Interviewer: The target is Elongin-B: MDVFLMIRRKKLTIFTDAKDTTTVLELKKMIEGILKVPPASQMLFNKDSQLMEDETTLAEYGLTSATAKAQCPAPIGLALRKDNGEFEALDLTPYSSPPDLPDVMKSQETNGQEQMDQH

The starting nanobody, numbered sequentially along its chain, is: QVQLQESGGGLVQAGGSLRLSCAASGTSGSINSMGWYRQAPGKERELVASIWSGGDTNYADSVKGRFTISRDNAKNTVYLQMNSLKPEDTAVYYCAVLEVRRGEVITVRRYWGQGTQVTVSS

Folding the sequences together gives this model.
């Protein structure tokens, strides 16, 4: 089942879709392709600030099509490893004006799902 | 509006081989990863293999050693070489790509092909 995520680190925002069966490691590999940071240098946190483990699926962290929708994506926090080898503090400070959803998440595209958006 | 054109499916006897290909066009961003999923009747769609732009690959345990994924970045085309096919490999195979668009935020969007049937007879 499709889930939609808003991955945040400081001022960085990544909007993406995934499957509820996607592992956390697969998500980190996607982030590696974007930020050029290996998965071992990434920590991901769900909305409850739980550290998300590489071998665990998004569904096991309660990310479902009902809780992670295209028009209301689930927040995921990202912290990166610093040059000294320690991880930076997770900046979970809510921003007062979240970024607008991209047009593609206003009109999601899914294959084989009950809902189809065209954009 | 990424468009995906799949080819290479068909009927094959157990122990045989097939090569799937999928060409992506219409991208306005970069293709972060390309891959293949499959769905057998009455089962959920599952990842078969994926390959990231840097060349790293990932395989489902059930296909390791039998299937090989590769990509041609200049053509935005992904290939799946399927060897030693088993009846359990029978499924509709879907090409999938992740497009990354960089603007005021980064947007990652997954696109799916229409699927191609692979049938492995005993």
């Amino acid at each position: 089942m499709d889930v939609f995520l808003m991955i945040r680190r400081k001022k960085l925002t990544i909007f993406t879709d995934a499957k509820d069966t996607t592992t956390v490691l697969e998500l980190k590999k996607m982030i590696e392709g974007i930020l050029k940071v290996p998965p071992a240098s990434q920590m991901l946190f769900n909305k409850d600030s739980q550290l998300m483990e590489d071998e665990t699926t998004l569904a096991e962290y309660g990310l479902t099509s009902a809780t992670a929708k295209a028009q209301c994506p689930a927040p995921i926090g990202l912290a990166l490893r610093k040059d000294n080898g320690e991880f930076e503090a997770l900046d979970l400070t809510p921003y007062s004006s979240p970024p607008d959803l991209p047009d593609v998440m206003k009109s999601q595209e899914t294959n084989g799902q009950e809902q189809m958006d065209q954009h | 509006q990424v468009q995906l054109q799949e080819s290479g499916g068909g009927l094959v006897q157990a122990g045989g081989s097939l090569r799937l290909s999928c060409a992506a066009s219409g991208t306005s961003g970069s293709i972060n990863s390309m891959g293949w999923y499959r769905q057998a009747p009455g089962k959920e769609r599952e990842l078969v293999a994926s390959i990231w732009s840097g060349g790293d690959t990932n395989y489902a345990d059930s296909v390791k050693g039998r299937f090989t994924i590769s990509r041609d970045n200049a053509k935005n085309t992904v290939y799946l070489q399927m060897n030693s096919l088993k009846p359990e490999d029978t499924a509709v195979y879907y090409c999938a790509v992740l497009e990354v668009r960089r603007g005021e935020v980064i947007t990652v969007r997954r696109y799916w092909g229409q699927g191609t049937q692979v049938t492995v007879s005993s």

Designer: All structures and binding changes here are computed predictions, not laboratory measurements.

Interviewer: What does N32→P, in the binder's CDR1, do?

Designer: It is predicted to be tolerated, with no gain, so the starting design remains the incumbent, our best so far. Asparagine rests against target G33, whereas proline has no lasting contact. The binder shifts and its R109 gains a salt bridge to target D17, which may offset the loss.

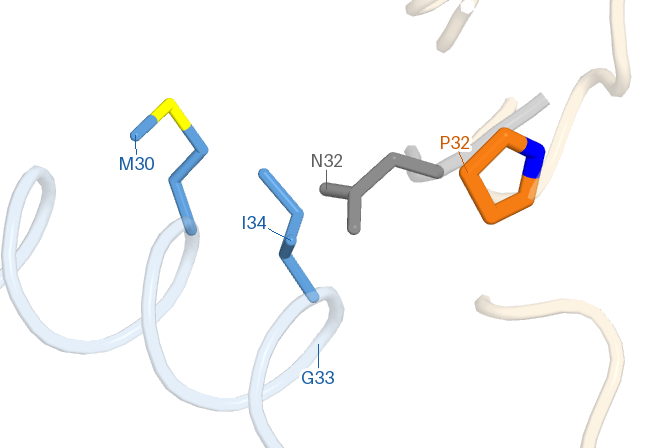
Binder N32→P with target M30, G33 and I34, showing the old side chain in gray, the new one in orange and target residues in blue. These views use one predicted model apiece and draw its polar contacts as dashes; only those that persist from model to model count as bonds in the text.

Interviewer: And R110→P, in CDR3?

Designer: That is predicted to be damaging. Arginine sits near another positive charge, target K19, yet with proline the binder cannot be placed reliably. Proline's backbone restrictions may outweigh any relief from repulsion.

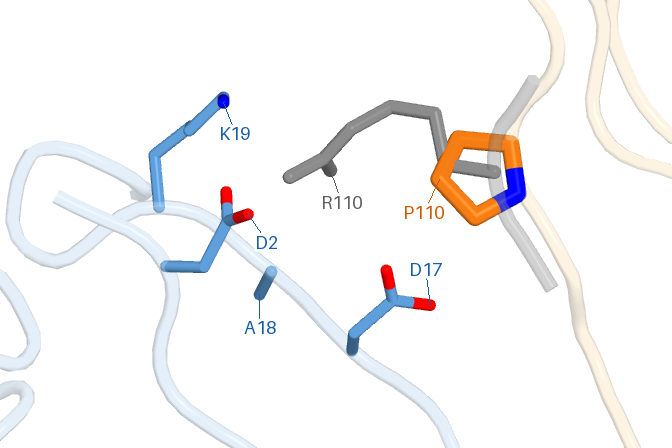
Binder R110→P with target D2, D17, A18 and K19.

Interviewer: What about I106→L, also in CDR3?

Designer: The mutation is predicted to be severely damaging. Isoleucine nestles against target L12, I14 and I34, while its backbone hydrogen-bonds to those of target T13 and F15. The variant has no dependable binding arrangement. Leucine is similarly hydrophobic, so isoleucine's shape probably matters: branching next to the backbone suits an extended strand.

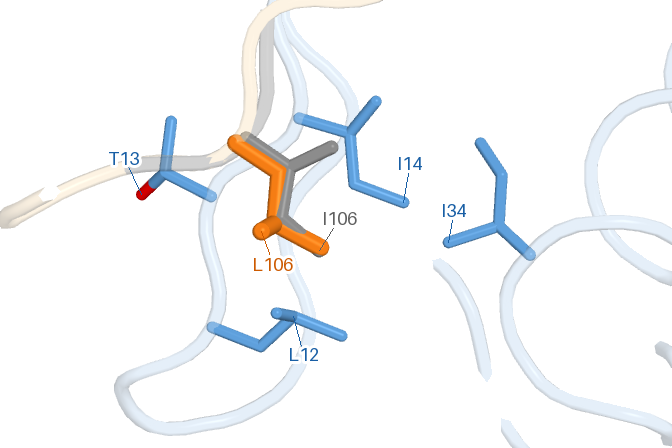
Binder I106→L with target L12, T13, I14 and I34.

Interviewer: How does the binder fare with R110→Q?

Designer: This variant is predicted to be damaging. Glutamine removes the positive charge near target K19 without constraining the backbone, but the binder's placement becomes uncertain. Neutralizing this position is apparently not enough.

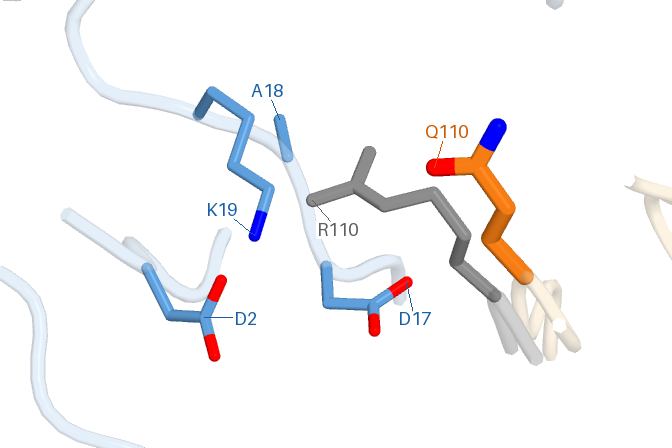
Binder R110→Q with target D2, D17, A18 and K19.

Interviewer: What happens at its neighbour, with R109→F?

Designer: Phenylalanine there is predicted to be highly damaging. Arginine lies against V104 in a target helix, and the variant yields no trustworthy complex. A rigid ring may fit poorly where a flexible chain can adapt.

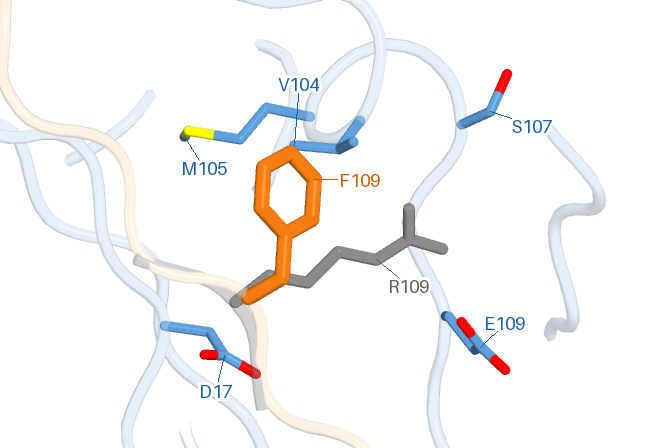
Binder R109→F, overlaid on the earlier design's pose, with target D17, V104, M105, S107 and E109.

Interviewer: Back in CDR1, what about N32→M?

Designer: It is predicted to be tolerated. Methionine keeps the contact with target G33 and also reaches the hydrophobic M30 and I34 on that helix. The binder moves, bringing its V108 against target I34. These extra contacts bring no clear benefit, so the incumbent stays.

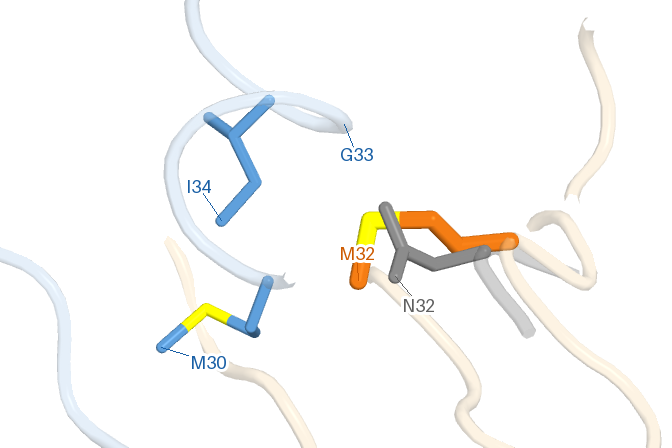
Binder N32→M with target M30, G33 and I34.

Interviewer: And L98→I, in CDR3?

Designer: This too is predicted to be tolerated, and it is not kept. Leucine only grazes target M30, so there is probably little to lose when isoleucine makes no consistent contact. Elsewhere, binder R110 gains a hydrogen bond to the backbone of target D17.

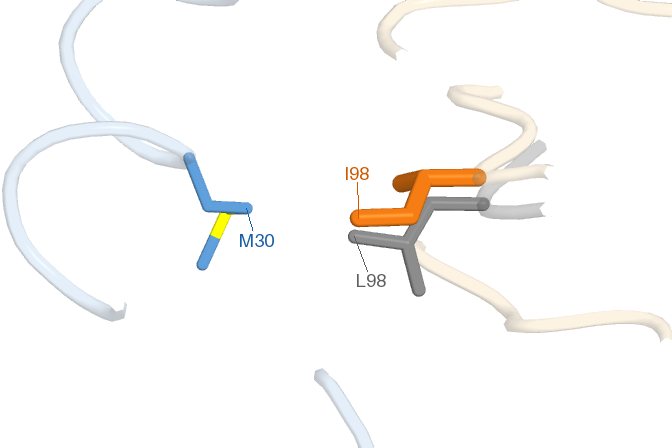
Binder L98→I with target M30.

Interviewer: What does I106→S do to the binder?

Designer: Serine is predicted to be severely damaging, and no reliable complex emerges. A small polar side chain presumably cannot replace isoleucine against target L12, I14 and I34, and that packing may support the backbone pairing.

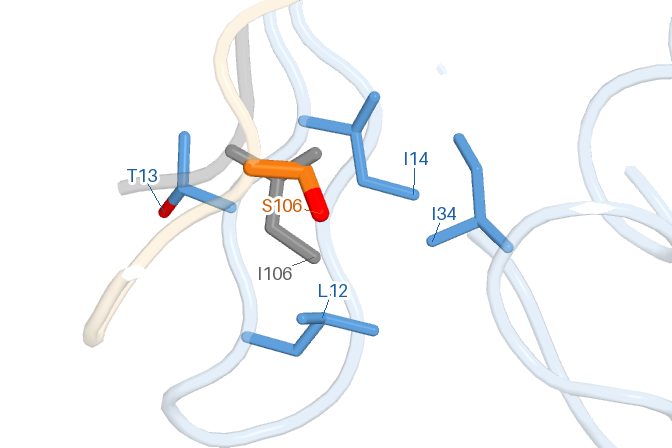
Binder I106→S, overlaid on the earlier design's pose, with target L12, T13, I14 and I34.

Interviewer: Suppose N58→G in CDR2 comes with T107→S and R110→K in CDR3?

Designer: Together they are predicted to be tolerated, and the incumbent stands. The binder repositions, with its residue 58 making no stable contact before or after. Serine preserves threonine's contact with target P102. Lysine brushes target D17, where arginine sat near target K19. The CDR3 mutations conserve their chemistry, which may explain the even result.

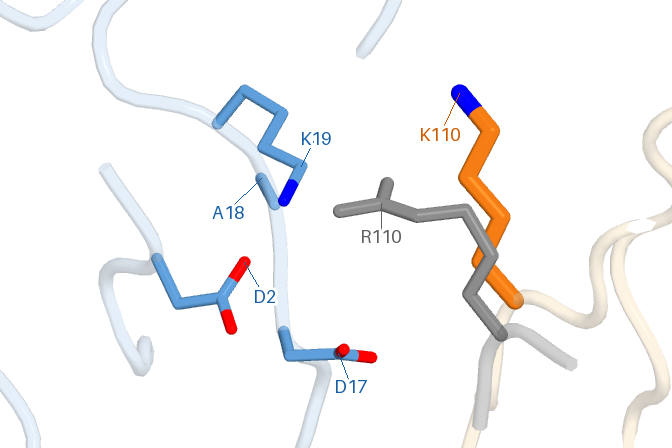
Binder R110→K with target D2, D17, A18 and K19.

Interviewer: What about R109→I, in CDR3?

Designer: It is predicted to be advantageous, and this variant becomes the incumbent. Arginine's contact with target V104 disappears, the binder shifts, and isoleucine finds no steady partner. The contacts don't explain the gain.

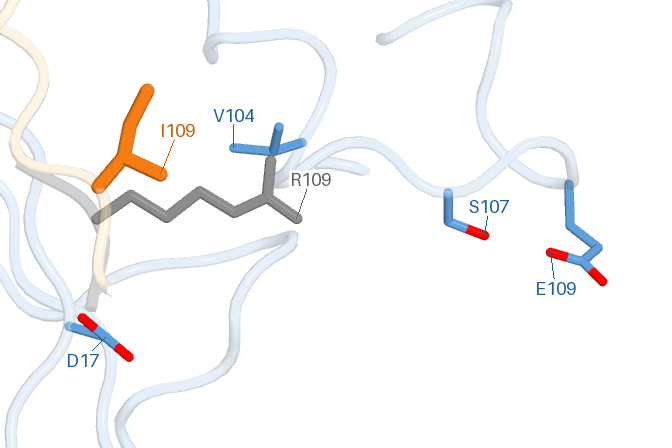
Binder R109→I with target D17, V104, S107 and E109.

Interviewer: On that binder, how does I106→T fare?

Designer: Threonine is predicted to be damaging, so isoleucine stays. The backbone pairing slips from target T13 and F15 to K11 and T13. The side chain still meets target L12 but loses I14 and I34, while binder W52 gains contact with target G33. Threonine branches like isoleucine but is smaller and polar, suggesting that hydrophobic bulk matters alongside shape.

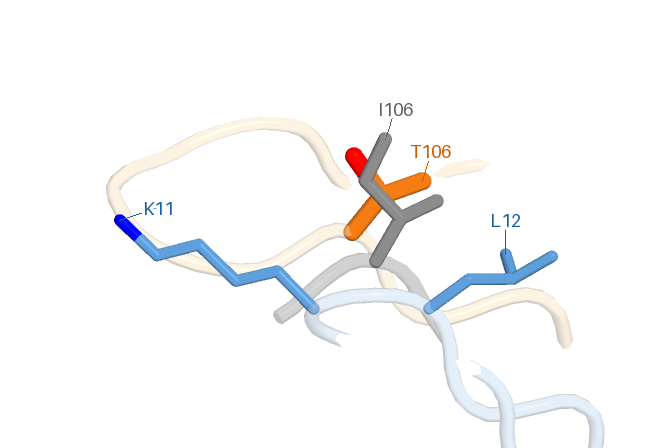
Binder I106→T, with the old binder overlaid on the new pose, beside target K11 and L12.

Interviewer: What comes of combining L98→R, R102→L and V108→A in CDR3?

Designer: The combination is predicted to be advantageous, and all three enter the incumbent. Where leucine had no stable contact, binder R98 forms a salt bridge with target D17, hydrogen-bonds to target T16 and the D17 backbone, and leans on target M30. Arginine's long stem and charged tip suit such a mixed surface. Binder residue 102 has no steady partner just before or after.

Binder A108 gives up valine's contact with target I34, keeps the backbone bond to target F15, and adds one to target T16. As the binder resettles, its E44 hydrogen-bonds to the backbone of target M1, and its R110 gains a salt bridge to target D2 and a backbone hydrogen bond to target D17. No single mutation can be given the credit.

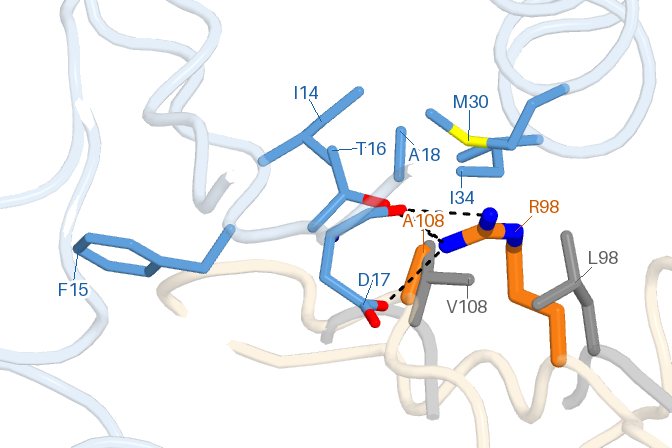
Binder V108→A and L98→R with target I14, F15, T16, D17, A18, M30 and I34.

Interviewer: And W52→Y in CDR2, with I109→V and R110→K in CDR3?

Designer: That set is predicted to be strongly damaging. In the incumbent, W52 rests on target K29, and I109 now touches target T16, V104 and M105. Binder R110 forms salt bridges with target D2 and D17, and also packs and hydrogen-bonds with target D17 and A18. The variant's position is unresolved. Each replacement is smaller, so several contacts may loosen at once.

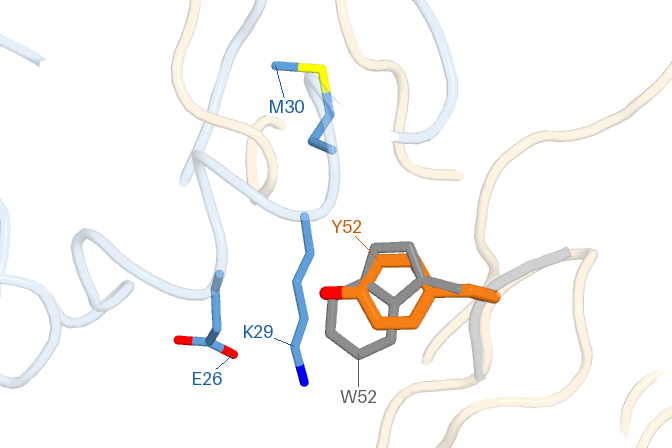
Binder W52→Y, overlaid on the earlier design's pose, with target E26, K29 and M30.

Interviewer: How about R98→G, V105→I and I109→V, all in CDR3?

Designer: They are predicted to be severely damaging as a group, leaving no convincing placement. Glycine removes the side chain that engages target T16, D17 and M30. Isoleucine adds bulk where binder V105 fits against target T13, F15 and P99, and valine shortens the reach toward target T16, V104 and M105. I109→V is shared with the previous variant, but neither isolates it.

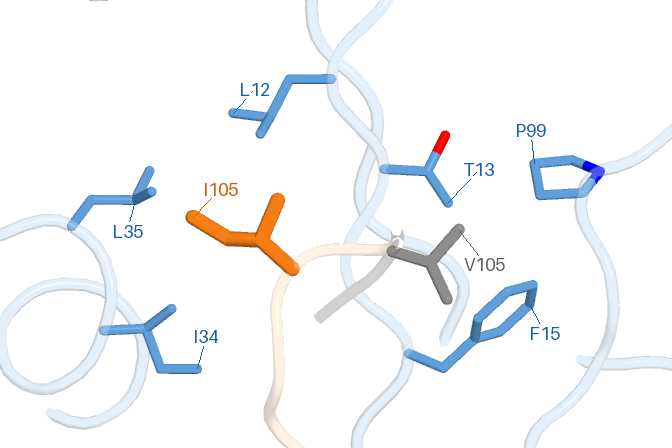
Binder V105→I with target L12, T13, F15, I34, L35 and P99.

Interviewer: What does the binder's R110→F do alone?

Designer: Phenylalanine is predicted to be advantageous, and it joins the incumbent. The salt bridges to target D2 and D17 go, as do the contacts with target A18. Binder F110 still lies against target D17 and hydrogen-bonds to it through its own backbone, while framework residue W112 gains contact with target K19. Those salt bridges seem dispensable here, perhaps because the ring allows better packing nearby. Proline and glutamine lack that aromatic surface, though they appeared on a different incumbent.

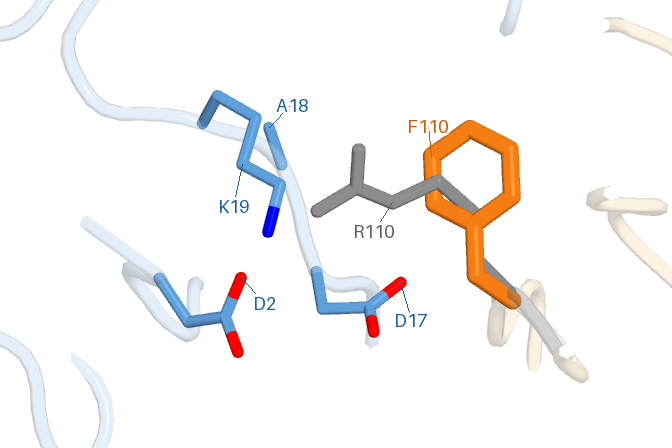
Binder R110→F with target D2, D17, A18 and K19.

Interviewer: And R98→L, V105→T and A108→V in CDR3?

Designer: This variant is predicted to be highly damaging, and it is dropped. It has no reliable docked arrangement. Leucine cannot make arginine's polar bonds to target T16 and D17. Threonine brings a hydroxyl to the contact with target T13, F15 and P99, and valine may disturb alanine's backbone bonds to target F15 and T16. Any of these could contribute.

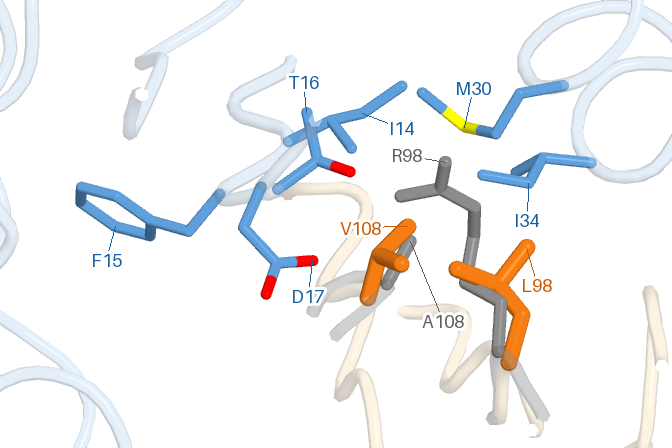
Binder A108→V and R98→L, overlaid on the earlier design's pose, with target I14, F15, T16, D17, M30 and I34.

Interviewer: Which design comes out best overall?

Designer: The one carrying L98→R, R102→L, V108→A, R109→I and R110→F. It has a confidently modelled interface and is predicted to bind far better than the start. Its sequence is: QVQLQESGGGLVQAGGSLRLSCAASGTSGSINSMGWYRQAPGKERELVASIWSGGDTNYADSVKGRFTISRDNAKNTVYLQMNSLKPEDTAVYYCAVREVRLGEVITAIFYWGQGTQVTVSS

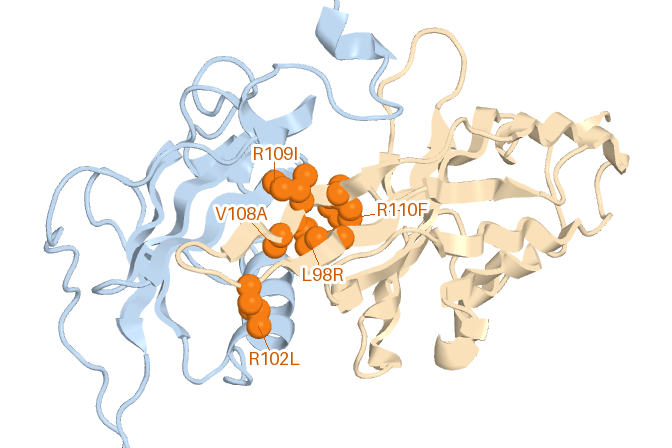
The whole final complex, with the target pale blue, the binder pale orange and side chains that differ from the start as orange spheres.

Interviewer: What does this target want from a binder?

Designer: The predictions favor a CDR3 whose backbone pairs with the target strand from T13 to D17. Binder I106 anchors it against target I14 and I34, flanked by V105 on target F15 and P99 and T107 on target P102. They also favor binder R98 reaching target D17 together with a small A108, although those arrived jointly with L102. Isoleucine suits binder position 109, near target V104 and M105, and phenylalanine suits 110. Around this core, binder W52 and D56 meet target K29, and binder Y37 and W112 meet target K19.

In the binder, the predictions argue against leucine, serine or threonine at 106, phenylalanine at 109, and proline or glutamine at 110. Even conservative mutations around the core are costly in some combinations, while extra hydrophobic contact at 32 offers no expected gain.